Side-chain substitutions in a minibinder against a DUF4423 protein

The target is a DUF4423 domain-containing protein from an unclassified Aeromicrobium, or possibly one domain of it: MTEPLHDTWHARDLPVLRTTVALMDGNTRPPGYQEIAGEAHVSEDETRAALLNLHRAGLIEATISNDFEDAGVLWVTNVSREALTLSGQWPSPETIADRLLITLQELAEHGSDPVEKAKARKALDALGGFSRDLLVSVAGAAAGVAMQ

The starting design is a helical minibinder of 89 residues: NAEEELKKLERDVNLFENLVDILERRVDDEADNEEIFILGAVTEEIYKYIKRKFEAAKSKSEIYYRLLRRLIDLYEELQEVIRKWRRRQ

Predicted structure:
């Protein structure tokens, strides 16, 4: 998946997500936005904005205040499996599978070496015999190993 | 049947060979490190998948063992490609 040109994800939301995942892993009670901000070295206002974005994206579950003077995420109660994957800075298994296929397609069509082009075409043909679910499963296993 | 099983294993080994060769070329051409890392990791997982198919196979003929030797030799080549890439880091 190609990221937007605007880098809010890398500059703010991803650091906040990583910190949240790390705090959740420690068998502690749900972390609040103040603790997350302190550990992520991000202002409390920006942390709350990031947590709302992560909640809208379905990456976290949170307790949210509707008080006029304190609206926003209070603490995070859970993180999704996708959030665990993204906190390791790896694309989704679907994205990894697509990037593999795109790379091979580019080599087969635009490679300068005829031998490499033939190998890329043969690899694509063989991978066409894999079900989509199998290819995604292989890519997901690779993403898991890479996060370690 | 045994012949069909062995043909499927051969296609898988050929796939693995092509991926190892592509990875080596991209390492030699100094392609982007993220792309090399992802391709290498996926190639390793494809090896594990193929290895499990060999372990589950019922046909342990001479052709089976010849294909298995090819797979093992290719895995050793993969490891050499990965070591070459790591030394440049």
């Amino acid at each position: 998946m190609t990221e937007p040109l605007h880098d809010t994800w890398h500059a703010r939301d991803l650091p906040v997500l990583r910190t949240t995942v790390a705090l959740m892993d420690g068998n502690t009670r749900p972390p609040g936005y103040q603790e997350i901000a302190g550990e992520a070295h991000v202002s409390e206002d920006e942390t709350r904005a990031a947590l709302l974005n992560l909640h809208r994206a379905g990456l976290i579950e949170a307790t949210i205040s509707n008080d006029f003077e304190d609206a926003g995420v209070l603490w995070v109660t859970n993180v999704s499996r996708e959030a665990l994957t993204l906190s390791g800075q790896w694309p989704s298994p679907e994205t990894i599978a697509d990037r593999l296929l795109i790379t091979l397609q580019e080599l087969a069509e635009h490679g300068s070496d005829p031998v490499e082009k033939a190998k890329a075409r043969k690899a694509l043909d063989a991978l066409g015999g894999f079900s989509r679910d199998l290819l995604v499963s292989v890519a997901g296993a690779a993403a898991g190993v890479a996060m370690q | 049947n045994a012949e069909e099983e062995l043909k499927k294993l051969e296609r898988d080994v050929n796939l693995f060979e092509n991926l190892v060769d592509i990875l080596e070329r991209r390492v030699d051409d100094e392609a982007d490190n993220e792309e090399i890392f992802i391709l290498g990791a996926v190639t390793e997982e494809i090896y594990k998948y193929i290895k499990r198919k060999f372990e589950a196979a019922k046909s342990k003929s001479e052709i089976y063992y010849r294909l298995l030797r090819r797979l093992i030799d290719l895995y050793e080549e993969l490891q050499e490609v990965i070591r070459k890439w790591r030394r440049r880091q």

The site is largely helical. The binder's first helix lays Leu15, Leu19 and Ile22 on a mostly nonpolar target surface that includes Leu104, Ala120, Leu127 and Phe130, while its second helix reaches the target's Arg99, Leu134 and Ala142. Binder residues Asp21, Arg25 and Glu34 form salt bridges with target residues Lys119, Asp113 and Arg99, respectively. All structures and binding effects come from evaluating computer models, and none is measured. Every substitution is in the binder, and each variant is compared with the working design, the best so far.

The first variant combines R26Y and I46Y, and predicted binding is weaker. Binder residues Arg26 and Ile46 only graze the target's Leu107 and Val138. With the tyrosines, the binder cannot be placed reliably, so the contacts offer no explanation.

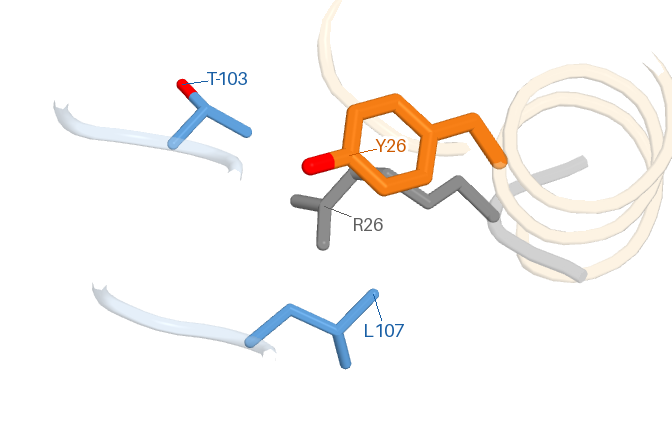
R26Y beside target Thr103 and Leu107, with the old side chain gray, the new one orange and target residues blue. Dashes in these pictures mark polar contacts in a single prediction; the discussion ignores those that don't recur across predictions.

R26Q with E45Q gives stronger predicted binding and becomes the working design. Binder Gln26 lightly touches the target's Glu116 as well as Leu107, while Gln45 keeps the glutamate's packing on target Ala141 and Ala142. A neutral amide may suit those nonpolar neighbors better than a charge, though neither substitution is tested alone.

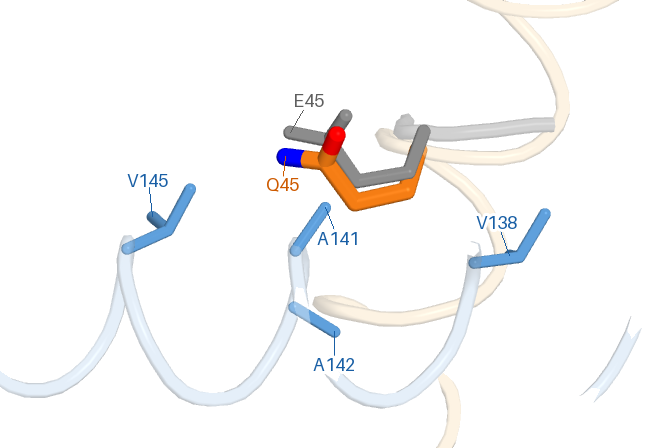
E45Q with target Val138, Ala141, Ala142 and Val145.

With L39I and Y49R, predicted binding is about the same, and neither is kept. On the second helix, Ile39 brushes target Thr103 in addition to Leu100. Binder Arg49 retains target Leu134 but loses the tyrosine's contact with Phe130, suggesting that this aromatic pairing is dispensable.

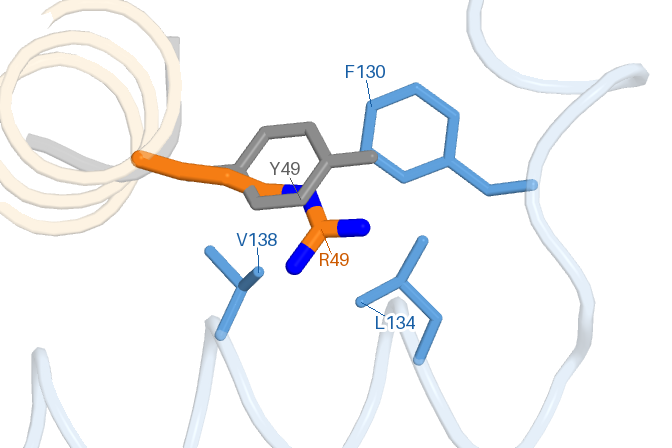
Y49R with target Phe130, Leu134 and Val138.

E34V alone weakens predicted binding. Binder Glu34 both packs against the target's Arg99 and pairs with its charge. Valine, short and neutral, scarcely reaches the arginine, and losing both interactions together probably accounts for the decline.

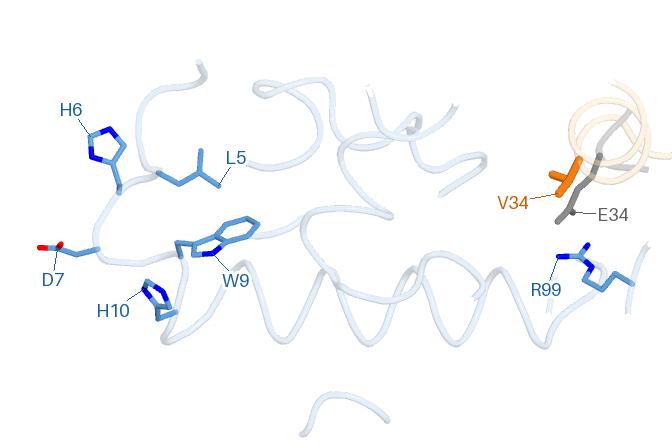
E34V with target Arg99 and nearby residues including Trp9 and His10.

When E34K is paired with I38Q, predicted binding is far weaker. Both original residues rest against target Arg99, and the variant has no dependable pose. Lysine may repel the arginine, and glutamine makes a hydrophobic contact polar, but their effects cannot be separated.

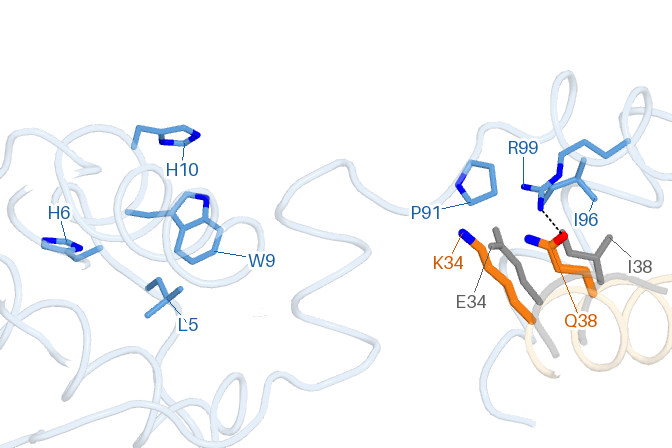
E34K and I38Q with target residues including Ile96 and Arg99.

D12L and E35Q together strengthen predicted binding, and both are carried forward. On the first helix, Asp12 has no steady partner, whereas leucine packs against target Phe130, plausibly extending the hydrophobic interface. On the second, Gln35 settles against target Thr103, which the glutamate only skims. Either gain could be responsible.

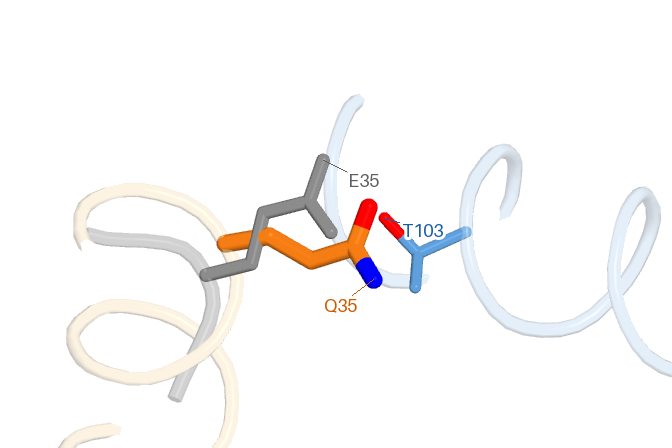
E35Q beside target Thr103.

Combining N18V with F37W makes predicted binding much weaker. In the working design, Asn18 lies against target Lys119 and Phe37 against target Trp90, but the variant's placement is uncertain. Valine offers the lysine no polar partner and favors helices poorly, which may contribute, although the pair does not isolate it.

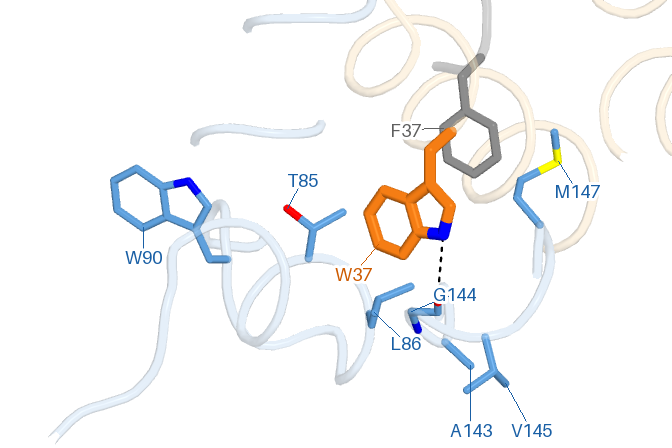
F37W with target residues including Leu86, Trp90 and Met147.

For Q45H with Y49W, predicted binding is far weaker. Binder His45 stays on target Ala141 and Ala142 but exchanges Val138 for Val145. Binder Trp49 keeps target Leu134 and loses Phe130. Because Arg49 also loses that contact without evident cost, an awkward fit of one or both new rings is the likelier cause.

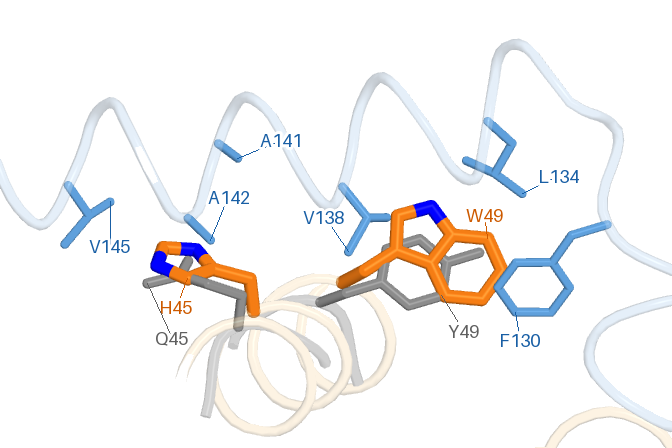
Q45H and Y49W with target Phe130, Leu134, Val138, Ala141, Ala142 and Val145.

D21S with E34L leaves predicted binding much weaker. The pair removes the carboxylates that bridge to the target's Lys119 and Arg99, one on each of the first two helices, and no convincing complex emerges. Giving up both charge pairs may be too costly, but the share of each is unknown.

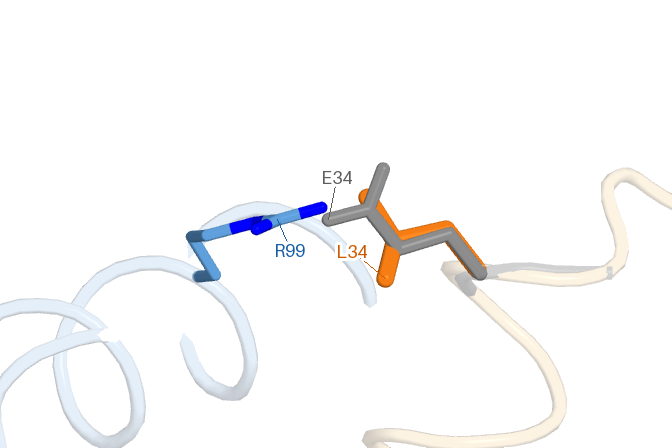
E34L near target Arg99, with the variant laid onto the earlier design's pose.

The next variant carries L19F and R25Y, and its predicted binding is far weaker. Binder Leu19 packs against target Leu104, while binder Arg25 lies along target Glu116 and forms a salt bridge with Asp113. Phenylalanine may crowd the first contact, and tyrosine lacks the charge for the acidic pair. Without a trustworthy pose, both explanations remain tentative.

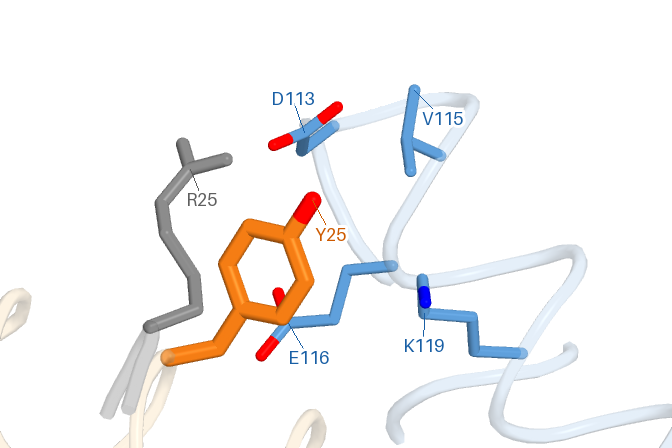
R25Y with target Asp113, Val115, Glu116 and Lys119.

K48Y by itself yields stronger predicted binding and joins the working design. Neither lysine nor tyrosine at this second-helix position touches the target consistently, so the contacts do not explain the improvement.

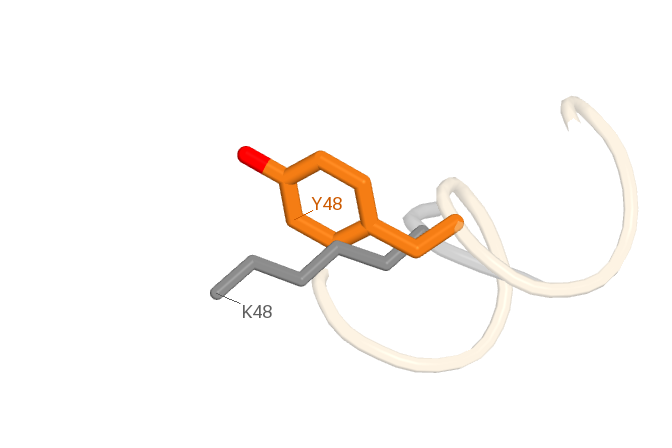
K48Y, with no target residue close enough to be drawn.

With N18D and F37W, predicted binding is stronger, and both are retained. Binder Asp18 keeps the asparagine's packing on target Lys119 and adds a salt bridge. Position 37, whose phenylalanine lies on target Ala146 in the working design, now sets its tryptophan against Ile96. Elsewhere, binder Ile38 and Leu39 gain packing on target Leu100 and Thr103, and binder Arg86 forms a hydrogen bond to the backbone of target Gln148. Since F37W also accompanied N18V, the contrast points to position 18, though the intervening K48Y complicates the comparison.

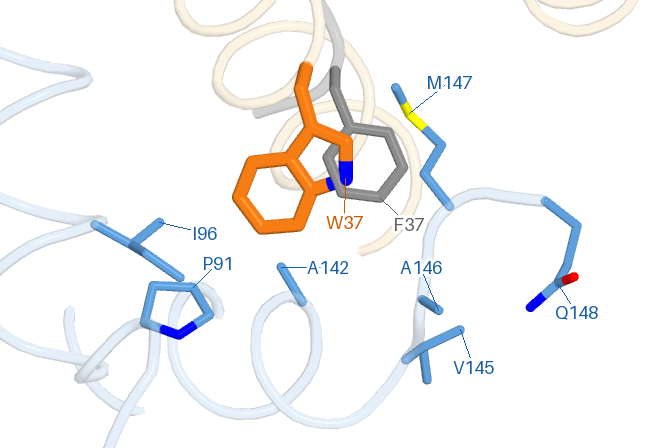
F37W with target residues including Pro91, Ile96, Ala146 and Met147.

E76V and E77R leave predicted binding essentially unchanged and are not adopted. These third-helix positions have no steady target contact before or after. Binder Arg86 loses its hydrogen bond and packing with target Gln148, which suggests that those interactions contribute little.

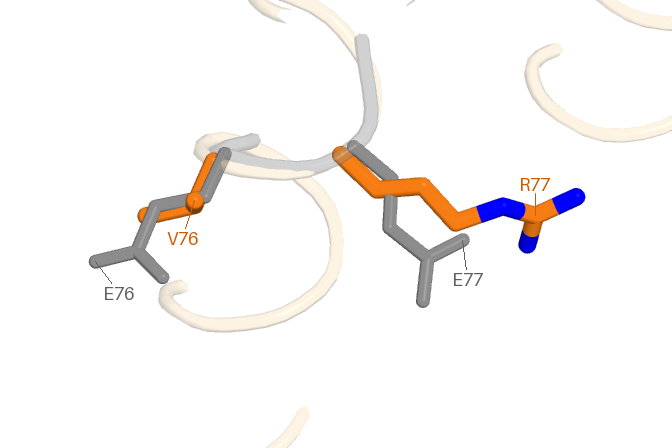
E76V and E77R, with no target residue close enough to be drawn.

I22N with R86H produces far weaker predicted binding. Binder Ile22 packs against target Lys119 and Ala120, Arg86 meets target Gln148, and the variant has no reliable pose. As the Gln148 contacts appear expendable, the polar asparagine in a hydrophobic position is the stronger suspect, although it is not tested alone.

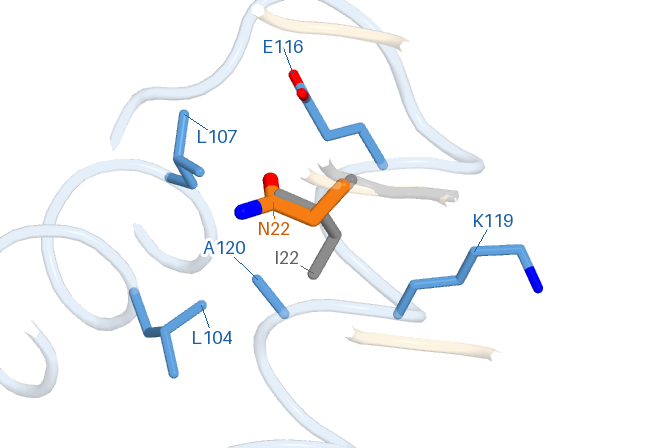
I22N near target Leu104, Leu107, Glu116, Lys119 and Ala120, with the variant laid onto the earlier design's pose.

Under E34L and R86K, predicted binding holds roughly level, and the working design stays as it is. Binder Leu34 gives up the salt bridge but, unlike the shorter valine, still packs against target Arg99. Binder Lys86 hydrogen-bonds to the backbone of target Met147 instead of Gln148, and binder Tyr49 regains target Phe130. Packing may therefore suffice at position 34, which casts suspicion on D21S in the earlier pairing with E34L, although the background differs.

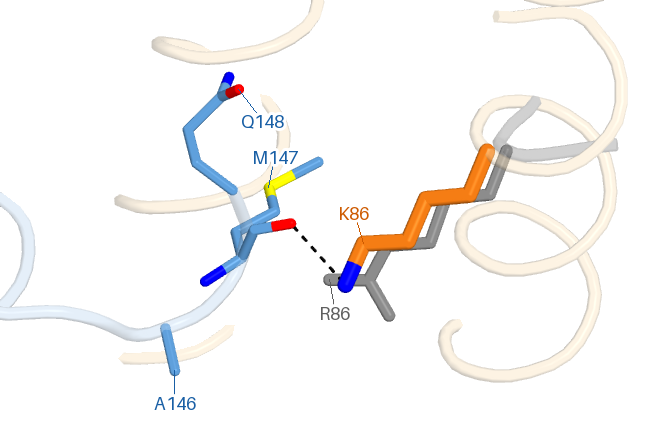
R86K with target Ala146, Met147 and Gln148.

L39F with A41V makes predicted binding much weaker. Binder Phe39 reaches target Leu100 and Leu104 as well as Thr103, and Val41 presses on target Ala142, which the alanine only brushes. Binder Tyr49 gains target Phe130, but binder Gln26 loses its packing on Leu107 and its hydrogen bond to Glu116, and binder Ile38 leaves target Leu100. The added bulk may shift the binder at the expense of existing contacts.

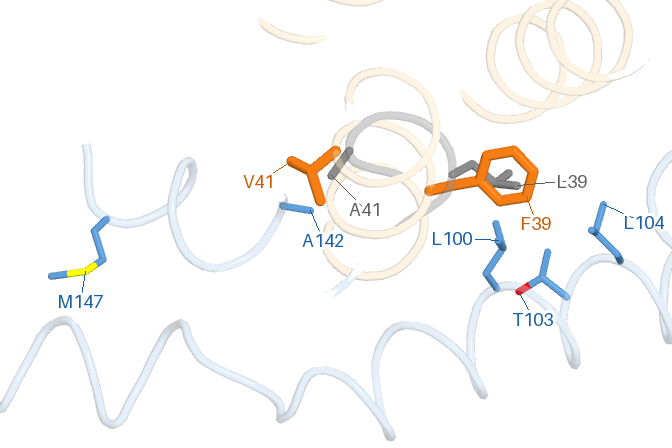
L39F and A41V with target Leu100, Thr103, Leu104, Ala142 and Met147.

The best design overall carries D12L, N18D, R26Q, E35Q, F37W, E45Q and K48Y. Its interface is modelled with confidence, and its predicted binding is far stronger than that of the starting design: NAEEELKKLERLVNLFEDLVDILERQVDDEADNEQIWILGAVTEQIYYYIKRKFEAAKSKSEIYYRLLRRLIDLYEELQEVIRKWRRRQ

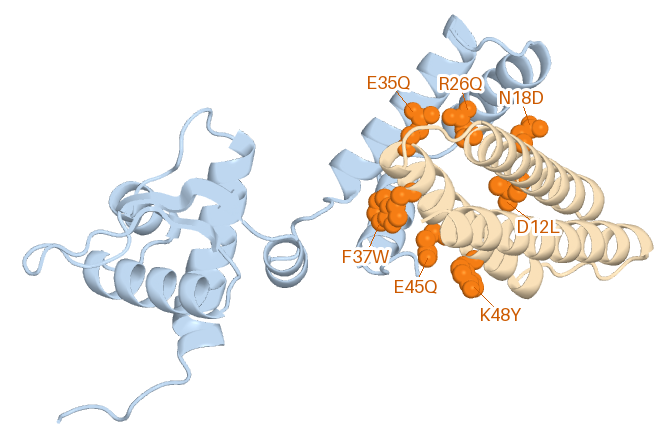
The final complex, with the target pale blue, the binder pale orange and side chains that differ from the start as orange spheres.

The predictions favor a first helix with aliphatic residues at binder positions 12, 15, 19 and 22, covering the target's Leu104, Ala120, Leu127 and Phe130. Complementary charges border this strip: aspartates at 18 and 21 for target Lys119, and arginine at 25 for target Asp113. Glutamine suits binder positions 26, 35 and 45, facing target Glu116, Thr103 and Ala141, respectively. On the second helix, position 34 appears to need enough length to pack against target Arg99, while Trp37, Ile38 and Val42 cover target Ile96 and Leu100. Tyrosine is favored at 48 without an evident partner.

The predictions disfavor valine at binder position 34. With less certainty, because the evidence comes from paired substitutions, they also argue against lysine there, valine at 18, loss of charge at 21 or 25, polar residues at 22 or 38, and added bulk at 19, 39, 41, 45, 46 or 49.